# Mutations in a minibinder against an I36 peptidase inhibitor

The starting design was a 73-residue minibinder, with three helices and two strands, modelled against a family I36 peptidase inhibitor from Planobispora.

Target sequence: MRRFLRRRFLVPLALASMTGALLSAPPAHAARSDCPGNAFCLWVDANYPGRPWSIGGDWDYGTCWNLPPSINNKASSTYNRRARGITLYDGANCTTMIGEIGPQRFYPTLSINDKITSIRFESW

Starting design: MSEEELRKFYKDFPEAFEEFAKEKGKEDEVEIYPYKGENPDDPQGAMYKIKSDELAKEMSKFYEEFKKKNIEQ

Co-folded model of the target and the binder:
Amino acid sequence: MRRFLRRRFLVPLALASMTGALLSAPPAHAARSDCPGNAFCLWVDANYPGRPWSIGGDWDYGTCWNLPPSINNKASSTYNRRARGITLYDGANCTTMIGEIGPQRFYPTLSINDKITSIRFESW
Amino acid sequence: MSEEELRKFYKDFPEAFEEFAKEKGKEDEVEIYPYKGENPDDPQGAMYKIKSDELAKEMSKFYEEFKKKNIEQ
Repeated sequence: MRRFLRRRFLVPLALASMTGALLSAPPAHAARSDCPGNAFCLWVDANYPGRPWSIGGDWDYGTCWNLPPSINNKASSTYNRRARGITLYDGANCTTMIGEIGPQRFYPTLSINDKITSIRFESW
Repeated sequence: MSEEELRKFYKDFPEAFEEFAKEKGKEDEVEIYPYKGENPDDPQGAMYKIKSDELAKEMSKFYEEFKKKNIEQ
């Protein structure tokens, strides 16, 4: 690293420290850890940036839940910290299935971006 | 359900869904994106891009039937 080498101080891109930060890039689960335990979480951008939209607590299994405007059709990453599965739908009232995610699983990017409109809590 | 049973369910359904679409001659209307986790050969669910509303409704019904057969509910 050397950041001063332009005449010499520039090469030690001490951004080696940025390079070092790059080498010690934060674990993905650290960003995911903003999802509360036993909650299902959605982020607007990929790779879990910032605080997620989350929903936890007791739900009637099999019940369809329409996402609020703040996250409806906007999610780009997910984390299911619940003990049971979540089914993902495009369209309100769980009309068009577009995916499922098992317990403790996560999508750091979504192949069907900005489509999740409703979800169902599964009994397994 | 044990973790092993859950893993099997989430592995089997994308395969069953793909076969269902193929039997209808509609495999080109479906793209399947398996969850890879730490082991790319051990998917734990998937995302689906389905190009026709008709097939999407059929697959949603197929999923409900698949759940009943495999979860005992």

The binder's second strand paired with the target's Ile98–Glu100 strand through the backbones of Ala46 and Tyr48. Binder loops lay against target Arg105–Tyr107, while the first and third helices gathered around target Trp124.

All structures and binding effects described here were computed, not measured. Each variant was built on and compared with the incumbent, the best design up to that point.

## F9N

With F9N, predicted affinity rose, and the variant became the incumbent. Binder Phe9 had rested against target Trp124, whereas Asn9 found no lasting partner. The benefit may have been indirect: binder Tyr63 gained a hydrogen bond to Trp124, and binder Arg7 no longer sat near the like charge of target Arg105.

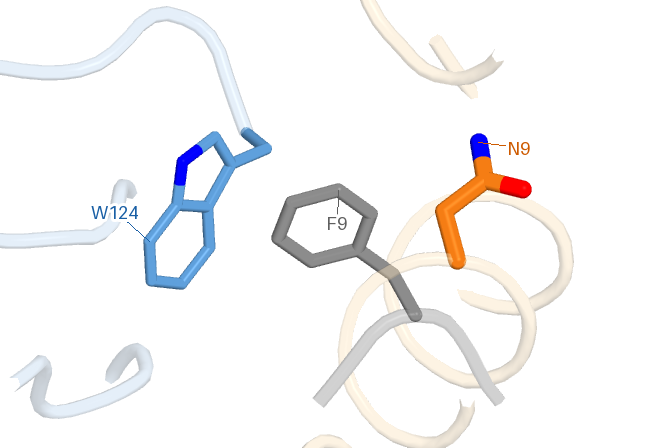
F9N beside target Trp124, with the old side chain gray, the new one orange and target residues blue. Only one of the repeated predictions is pictured each time, with dashes for its possible hydrogen bonds; the text follows the consensus of the predictions, so the two can differ.

## Y35W/P43W/M59V

Y35W/P43W/M59V was predicted to impair binding and was dropped. Binder Tyr35 had lain along target Arg105–Tyr107, Pro43's backbone had bonded to target Arg105, and Met59 had touched target Met97. Two tryptophans may have crowded the loops, but no reliable pose emerged to show it.

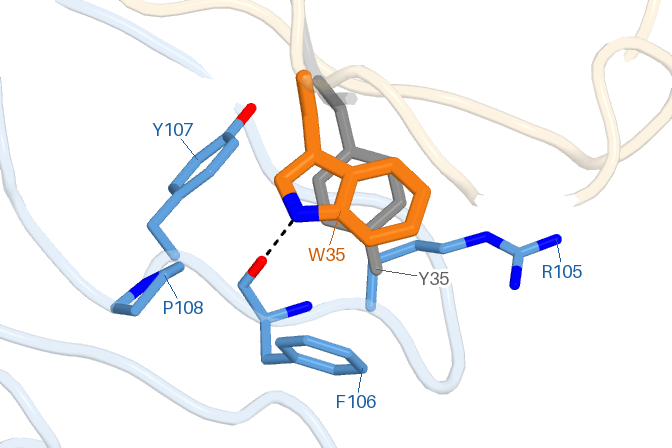
Y35W beside target Arg105, Phe106, Tyr107 and Pro108.

## F13Q/E38N

Predicted affinity fell with F13Q/E38N, so the incumbent stayed. Binder Phe13 had only grazed target Met97 and Glu100, and binder Glu38 had brushed target Phe106. The variant could not be placed with confidence, and such faint contacts did not explain the loss.

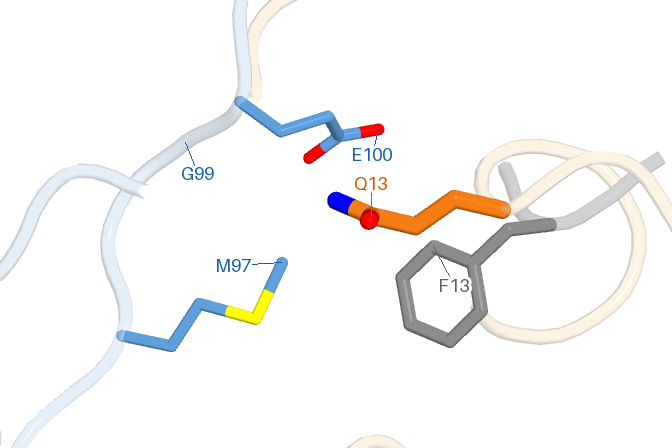
F13Q laid onto the earlier pose, near target Met97, Gly99 and Glu100.

## K49F

K49F lowered predicted affinity sharply and was discarded. Lys49, on the binder's second strand, had leaned against target Ile112. A rigid ring may fit there less readily than a flexible lysine, although the variant's pose was too uncertain to tell.

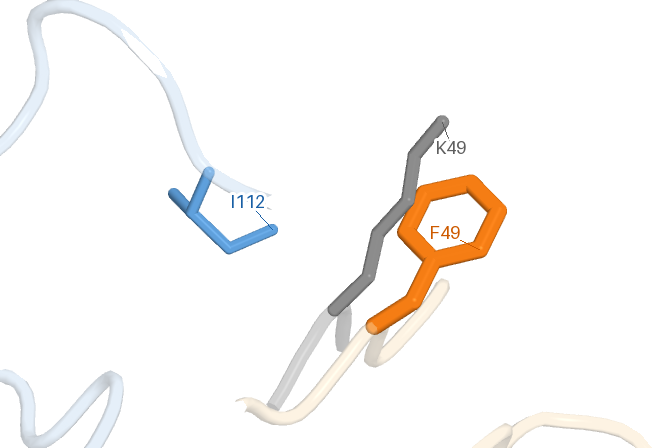
K49F laid onto the earlier pose, beside target Ile112.

## L6V/Y48F

Predicted affinity was lower for L6V/Y48F, which was set aside. Binder Leu6 had hardly reached the target, but Tyr48 had covered target Ile98–Glu100 and hydrogen-bonded to Glu100. Phenylalanine lacks the hydroxyl for that bond, a plausible cost, though the pair gave no dependable pose.

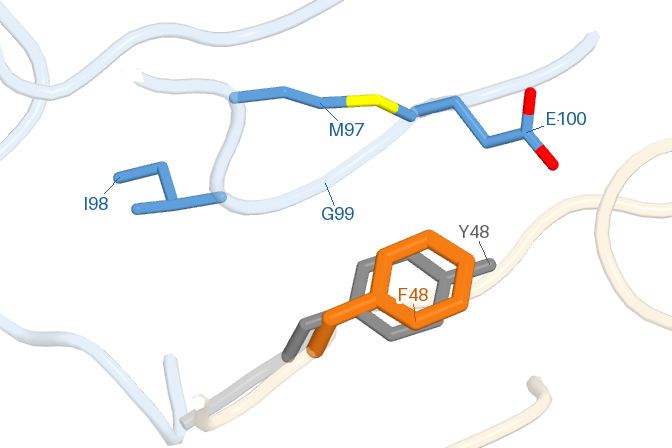
Y48F beside target Met97, Ile98, Gly99 and Glu100.

## M47I

M47I was predicted to improve binding and was carried forward. Binder Met47 had contacted target Leu110 and Ile112; isoleucine kept both and added Tyr107. Its branched side chain favors strand geometry and probably fitted this hydrophobic patch more snugly.

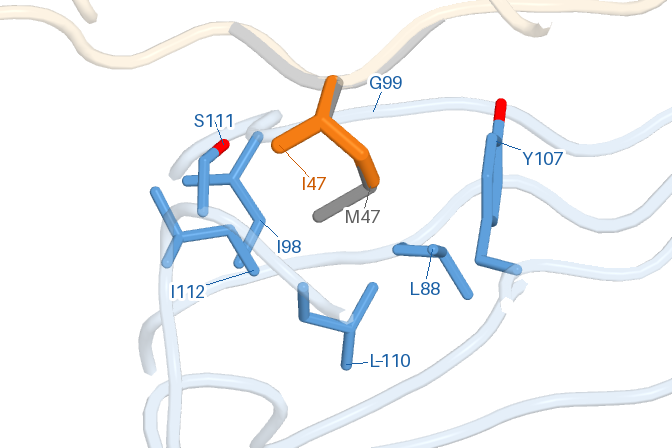
M47I among target residues including Tyr107, Leu110 and Ile112.

## Y10F/Y35D/Q44G

Predicted affinity rose substantially with Y10F/Y35D/Q44G, the new incumbent. Binder Tyr35 had simply packed against target Arg105–Tyr107. Asp35 formed a salt bridge and a backbone hydrogen bond with Arg105, and also bonded to the backbone of target Gly102.

Binder Gly44 gave up the glutamine's backbone bond to Gly102, perhaps making room for the aspartate, while Phe10 retained only target Trp124. Binder Lys36 now paired its backbone with target Phe106. The loop appeared better anchored, but no single mutation could be credited.

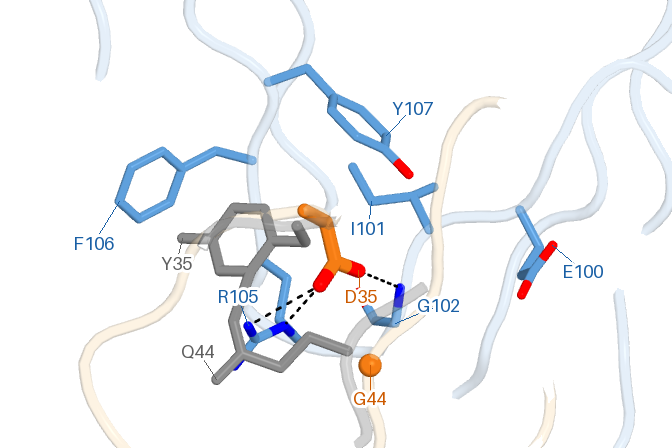
Y35D and Q44G near target Glu100, Gly102, Arg105 and Tyr107.

## D35Q/Y48F/K67R

D35Q/Y48F/K67R reduced predicted affinity and was not kept. Neutral Gln35 still bonded to target Gly102 but lost the salt bridge to Arg105, and binder Phe48 lost the side-chain bond to target Glu100. In the binder's third helix, Arg67 preserved the lysine's salt bridge to target Glu122 but approached the positive charge of target Arg120. Any of these could have contributed.

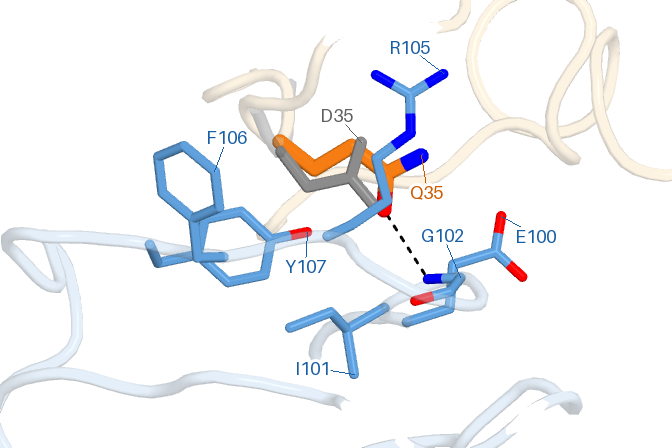
D35Q near target Gly102, Arg105 and Tyr107.

## I47A

Predicted affinity fell steeply with I47A, and isoleucine was retained. Binder Ile47 had engaged target Tyr107 and Leu110, whereas alanine touched only Ile112. Binder Asp35 also lost its hydrogen bonds to target Gly102 and Arg105, suggesting that filling this patch helped seat the neighboring loop.

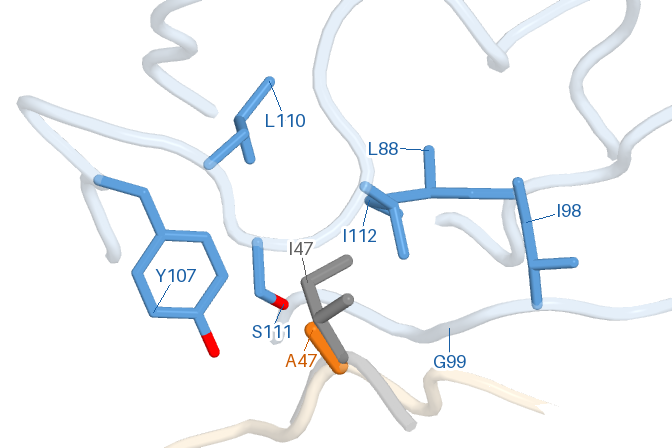
I47A among target residues including Tyr107, Leu110 and Ile112.

## G37Q/G44E/G45H

G37Q/G44E/G45H was predicted to impair binding severely and was rejected. Binder Gly37 had skimmed target Gln104–Phe106, and Gly44 and Gly45 had lain near target Glu100 and Gly102. No credible pose resulted. Glycine permits close approach and unusual backbone angles, either of which these loops may have needed.

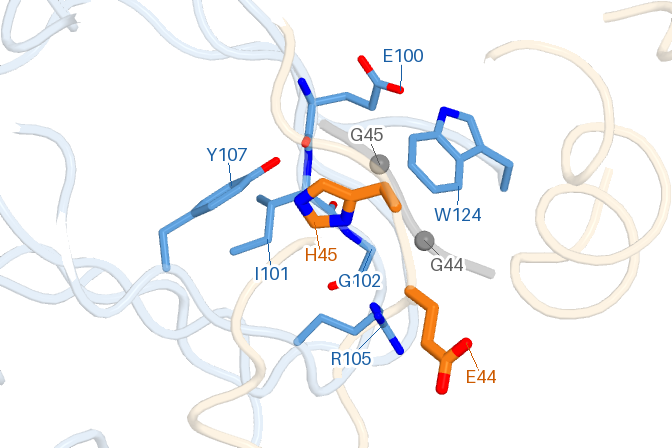
G44E and G45H laid onto the earlier pose, near target Glu100, Gly102 and Arg105.

## E3N/Y33F/Y63L

Predicted affinity was much lower for E3N/Y33F/Y63L, leaving the incumbent in place. Binder Asn3 lost the glutamate's salt bridge to target Arg84. Leu63 kept target Met97 but lost the tyrosine's hydrogen bonds to Thr87 and Trp124. Binder Phe33 settled against target Ser111, where tyrosine had only grazed Tyr107. The missing polar contacts were likely, though unseparated, causes.

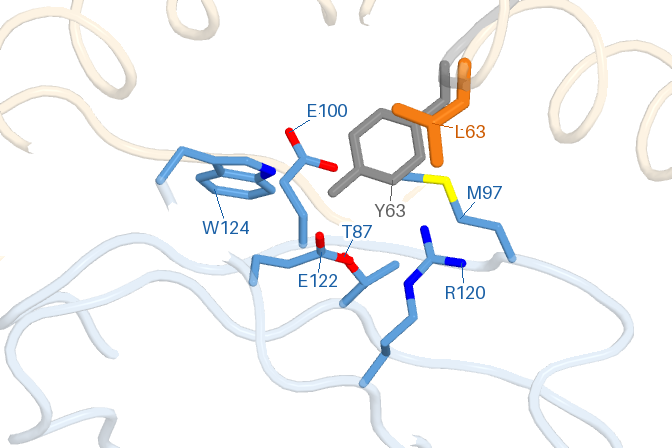
Y63L near target Thr87, Met97 and Trp124.

## D35P/E64K

With D35P/E64K, predicted affinity fell, and neither mutation was adopted. Binder Pro35 still lay against target Arg105 and Tyr107, but, lacking a charge and a backbone NH, it made none of the aspartate's polar contacts. Binder Glu64 had scarcely touched target Tyr89, and Lys64 had no steady partner, making the proline the likelier cause.

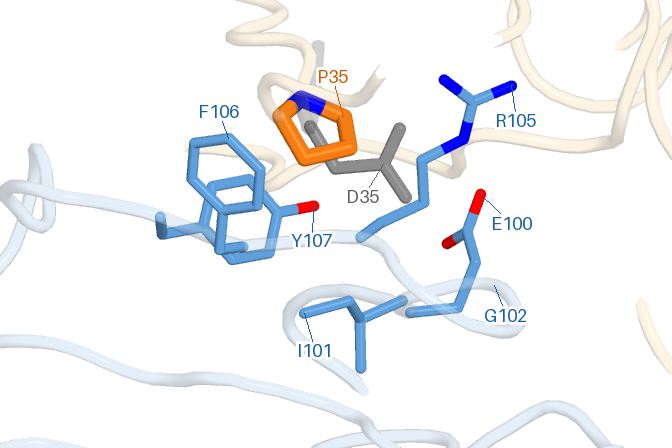
D35P near target Gly102, Arg105 and Tyr107.

## Y48F

On its own, Y48F lowered predicted affinity greatly, so tyrosine stayed. Binder Phe48 kept the backbone pairing with target Ile98 and packed more widely, yet lost the hydrogen bond to target Glu100. Binder Asp35's hydrogen bonds also disappeared. Extra packing apparently could not replace the hydroxyl, consistent with both earlier variants containing this mutation.

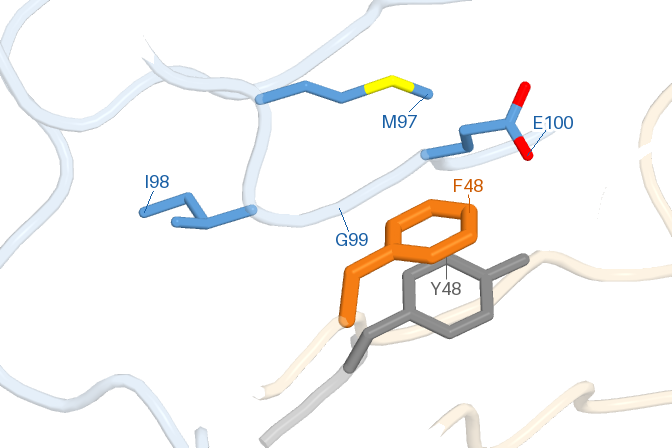
Y48F beside target Met97, Ile98, Gly99 and Glu100.

## K36L/I71Y

Predicted affinity was higher with K36L/I71Y, which became the incumbent. Binder Leu36 kept the lysine's backbone pairing with target Phe106 and its packing against Phe106 and Pro108, a nonpolar surface suited to leucine. Binder Ile71 had lacked a stable contact, whereas Tyr71 reached target Trp124, as Lys67 now did too. Either mutation might have supplied the gain.

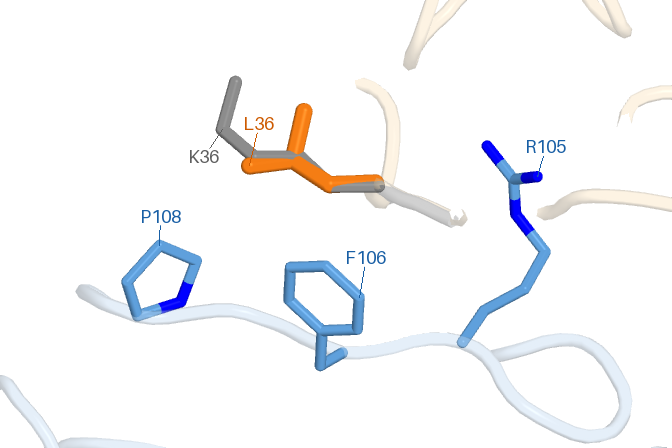
K36L beside target Arg105, Phe106 and Pro108.

## E38W/Y48W/E72N

E38W/Y48W/E72N brought a large fall in predicted affinity and was abandoned. It removed the binder's Glu38, by then salt-bridged to target Arg32, and Tyr48, with its hydroxyl bond to target Glu100. Binder Glu72 had made no consistent contact. Without a trustworthy pose, lost bonds could not be distinguished from crowding.

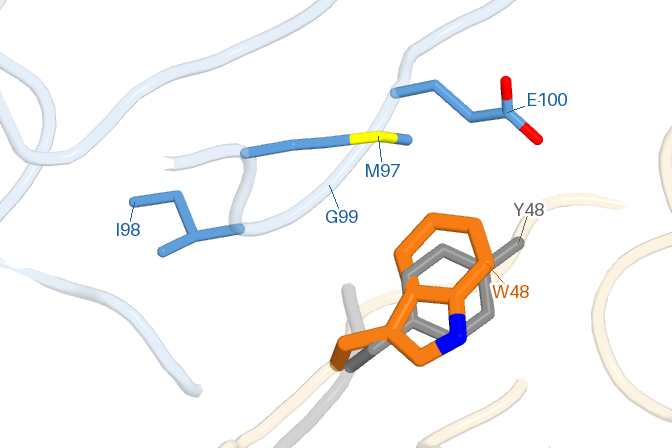
Y48W beside target Met97, Ile98, Gly99 and Glu100.

## E38R

E38R was predicted to impair binding markedly, and glutamate remained. The charge reversal removed the salt bridge to target Arg32 and left binder Arg38 against target Arg105. Binder Asp35 and Leu36 lost their hydrogen bonds to the target, suggesting that a positive charge among these arginines unseated the loop.

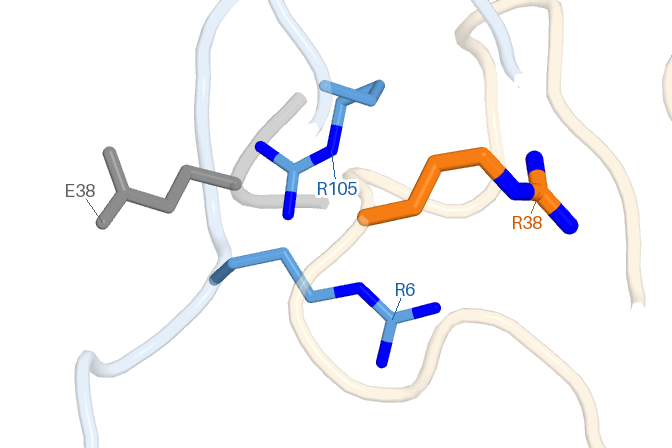
E38R near target Arg6 and Arg105, with the old binder laid onto the new pose.

## G45W/I47V/Y71D

Predicted affinity dropped heavily with G45W/I47V/Y71D, which was not retained. The mutations put a bulky ring where binder Gly45 had skirted target Glu100, Gly102 and Tyr107, shortened the binder's hydrophobic anchor at 47, and removed its aromatic contact with target Trp124. Each was a plausible liability, but the pose was unresolved.

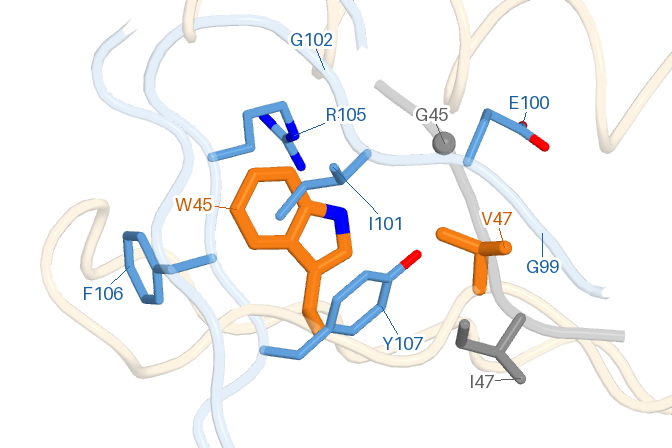
G45W and I47V laid onto the earlier pose, near target Glu100, Gly102 and Tyr107.

## A46K/K67L/Y71L

For A46K/K67L/Y71L, predicted affinity was far lower, and the incumbent held. Binder Ala46 had made backbone bonds to target Glu100 and Tyr107, where a long lysine might not fit. Binder Leu67 could not form a salt bridge with target Glu122, and Leu71 replaced the ring against target Trp124. No convincing pose emerged to separate these effects.

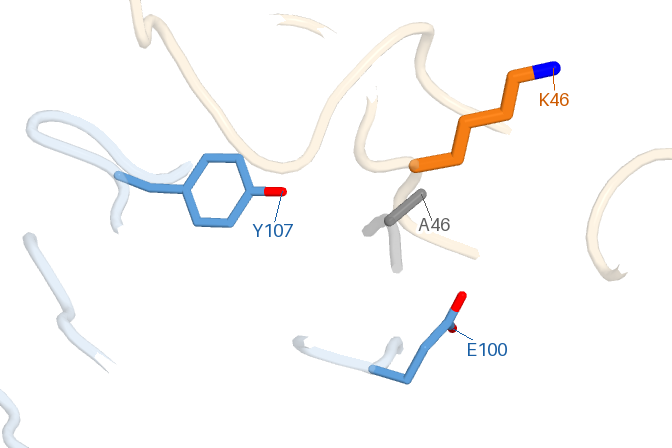
A46K beside target Glu100 and Tyr107.

## The final design

The best design carried F9N/Y10F/Y35D/K36L/Q44G/M47I/I71Y. Its predicted affinity was far higher than that of the start, and its interface was modelled with confidence.

Final sequence: MSEEELRKNFKDFPEAFEEFAKEKGKEDEVEIYPDLGENPDDPGGAIYKIKSDELAKEMSKFYEEFKKKNYEQ

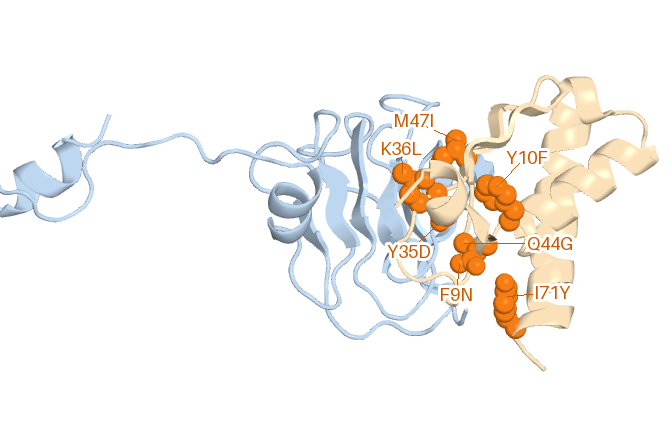
The final complex, with the target pale blue, the binder pale orange and side chains that differ from the start as orange spheres.

## What the predictions favored

The predictions favored a binder strand paired with target Ile98–Glu100. Single mutations supported isoleucine at binder position 47, against target Tyr107, Leu110 and Ile112, and tyrosine at 48, donating a hydrogen bond to target Glu100. Lysine at 49 fared much better than phenylalanine.

They also favored an acidic binder loop, with Asp35 at target Arg105 and Glu38 at target Arg32, and between them Leu36 against target Phe106 and Pro108. In the binder's third helix, Tyr63 bonded to target Thr87 and Trp124, Lys67 paired with target Glu122, and Tyr71 covered Trp124. Apart from Glu38, these preferences rested on combined mutations and were less certain.

The clearest changes to avoid in the binder were shrinking position 47 to alanine, removing the hydroxyl at 48 and placing a positive charge at 38. More tentatively, the predictions favored keeping binder positions 37 and 44–46 small, where the two backbones ran close together.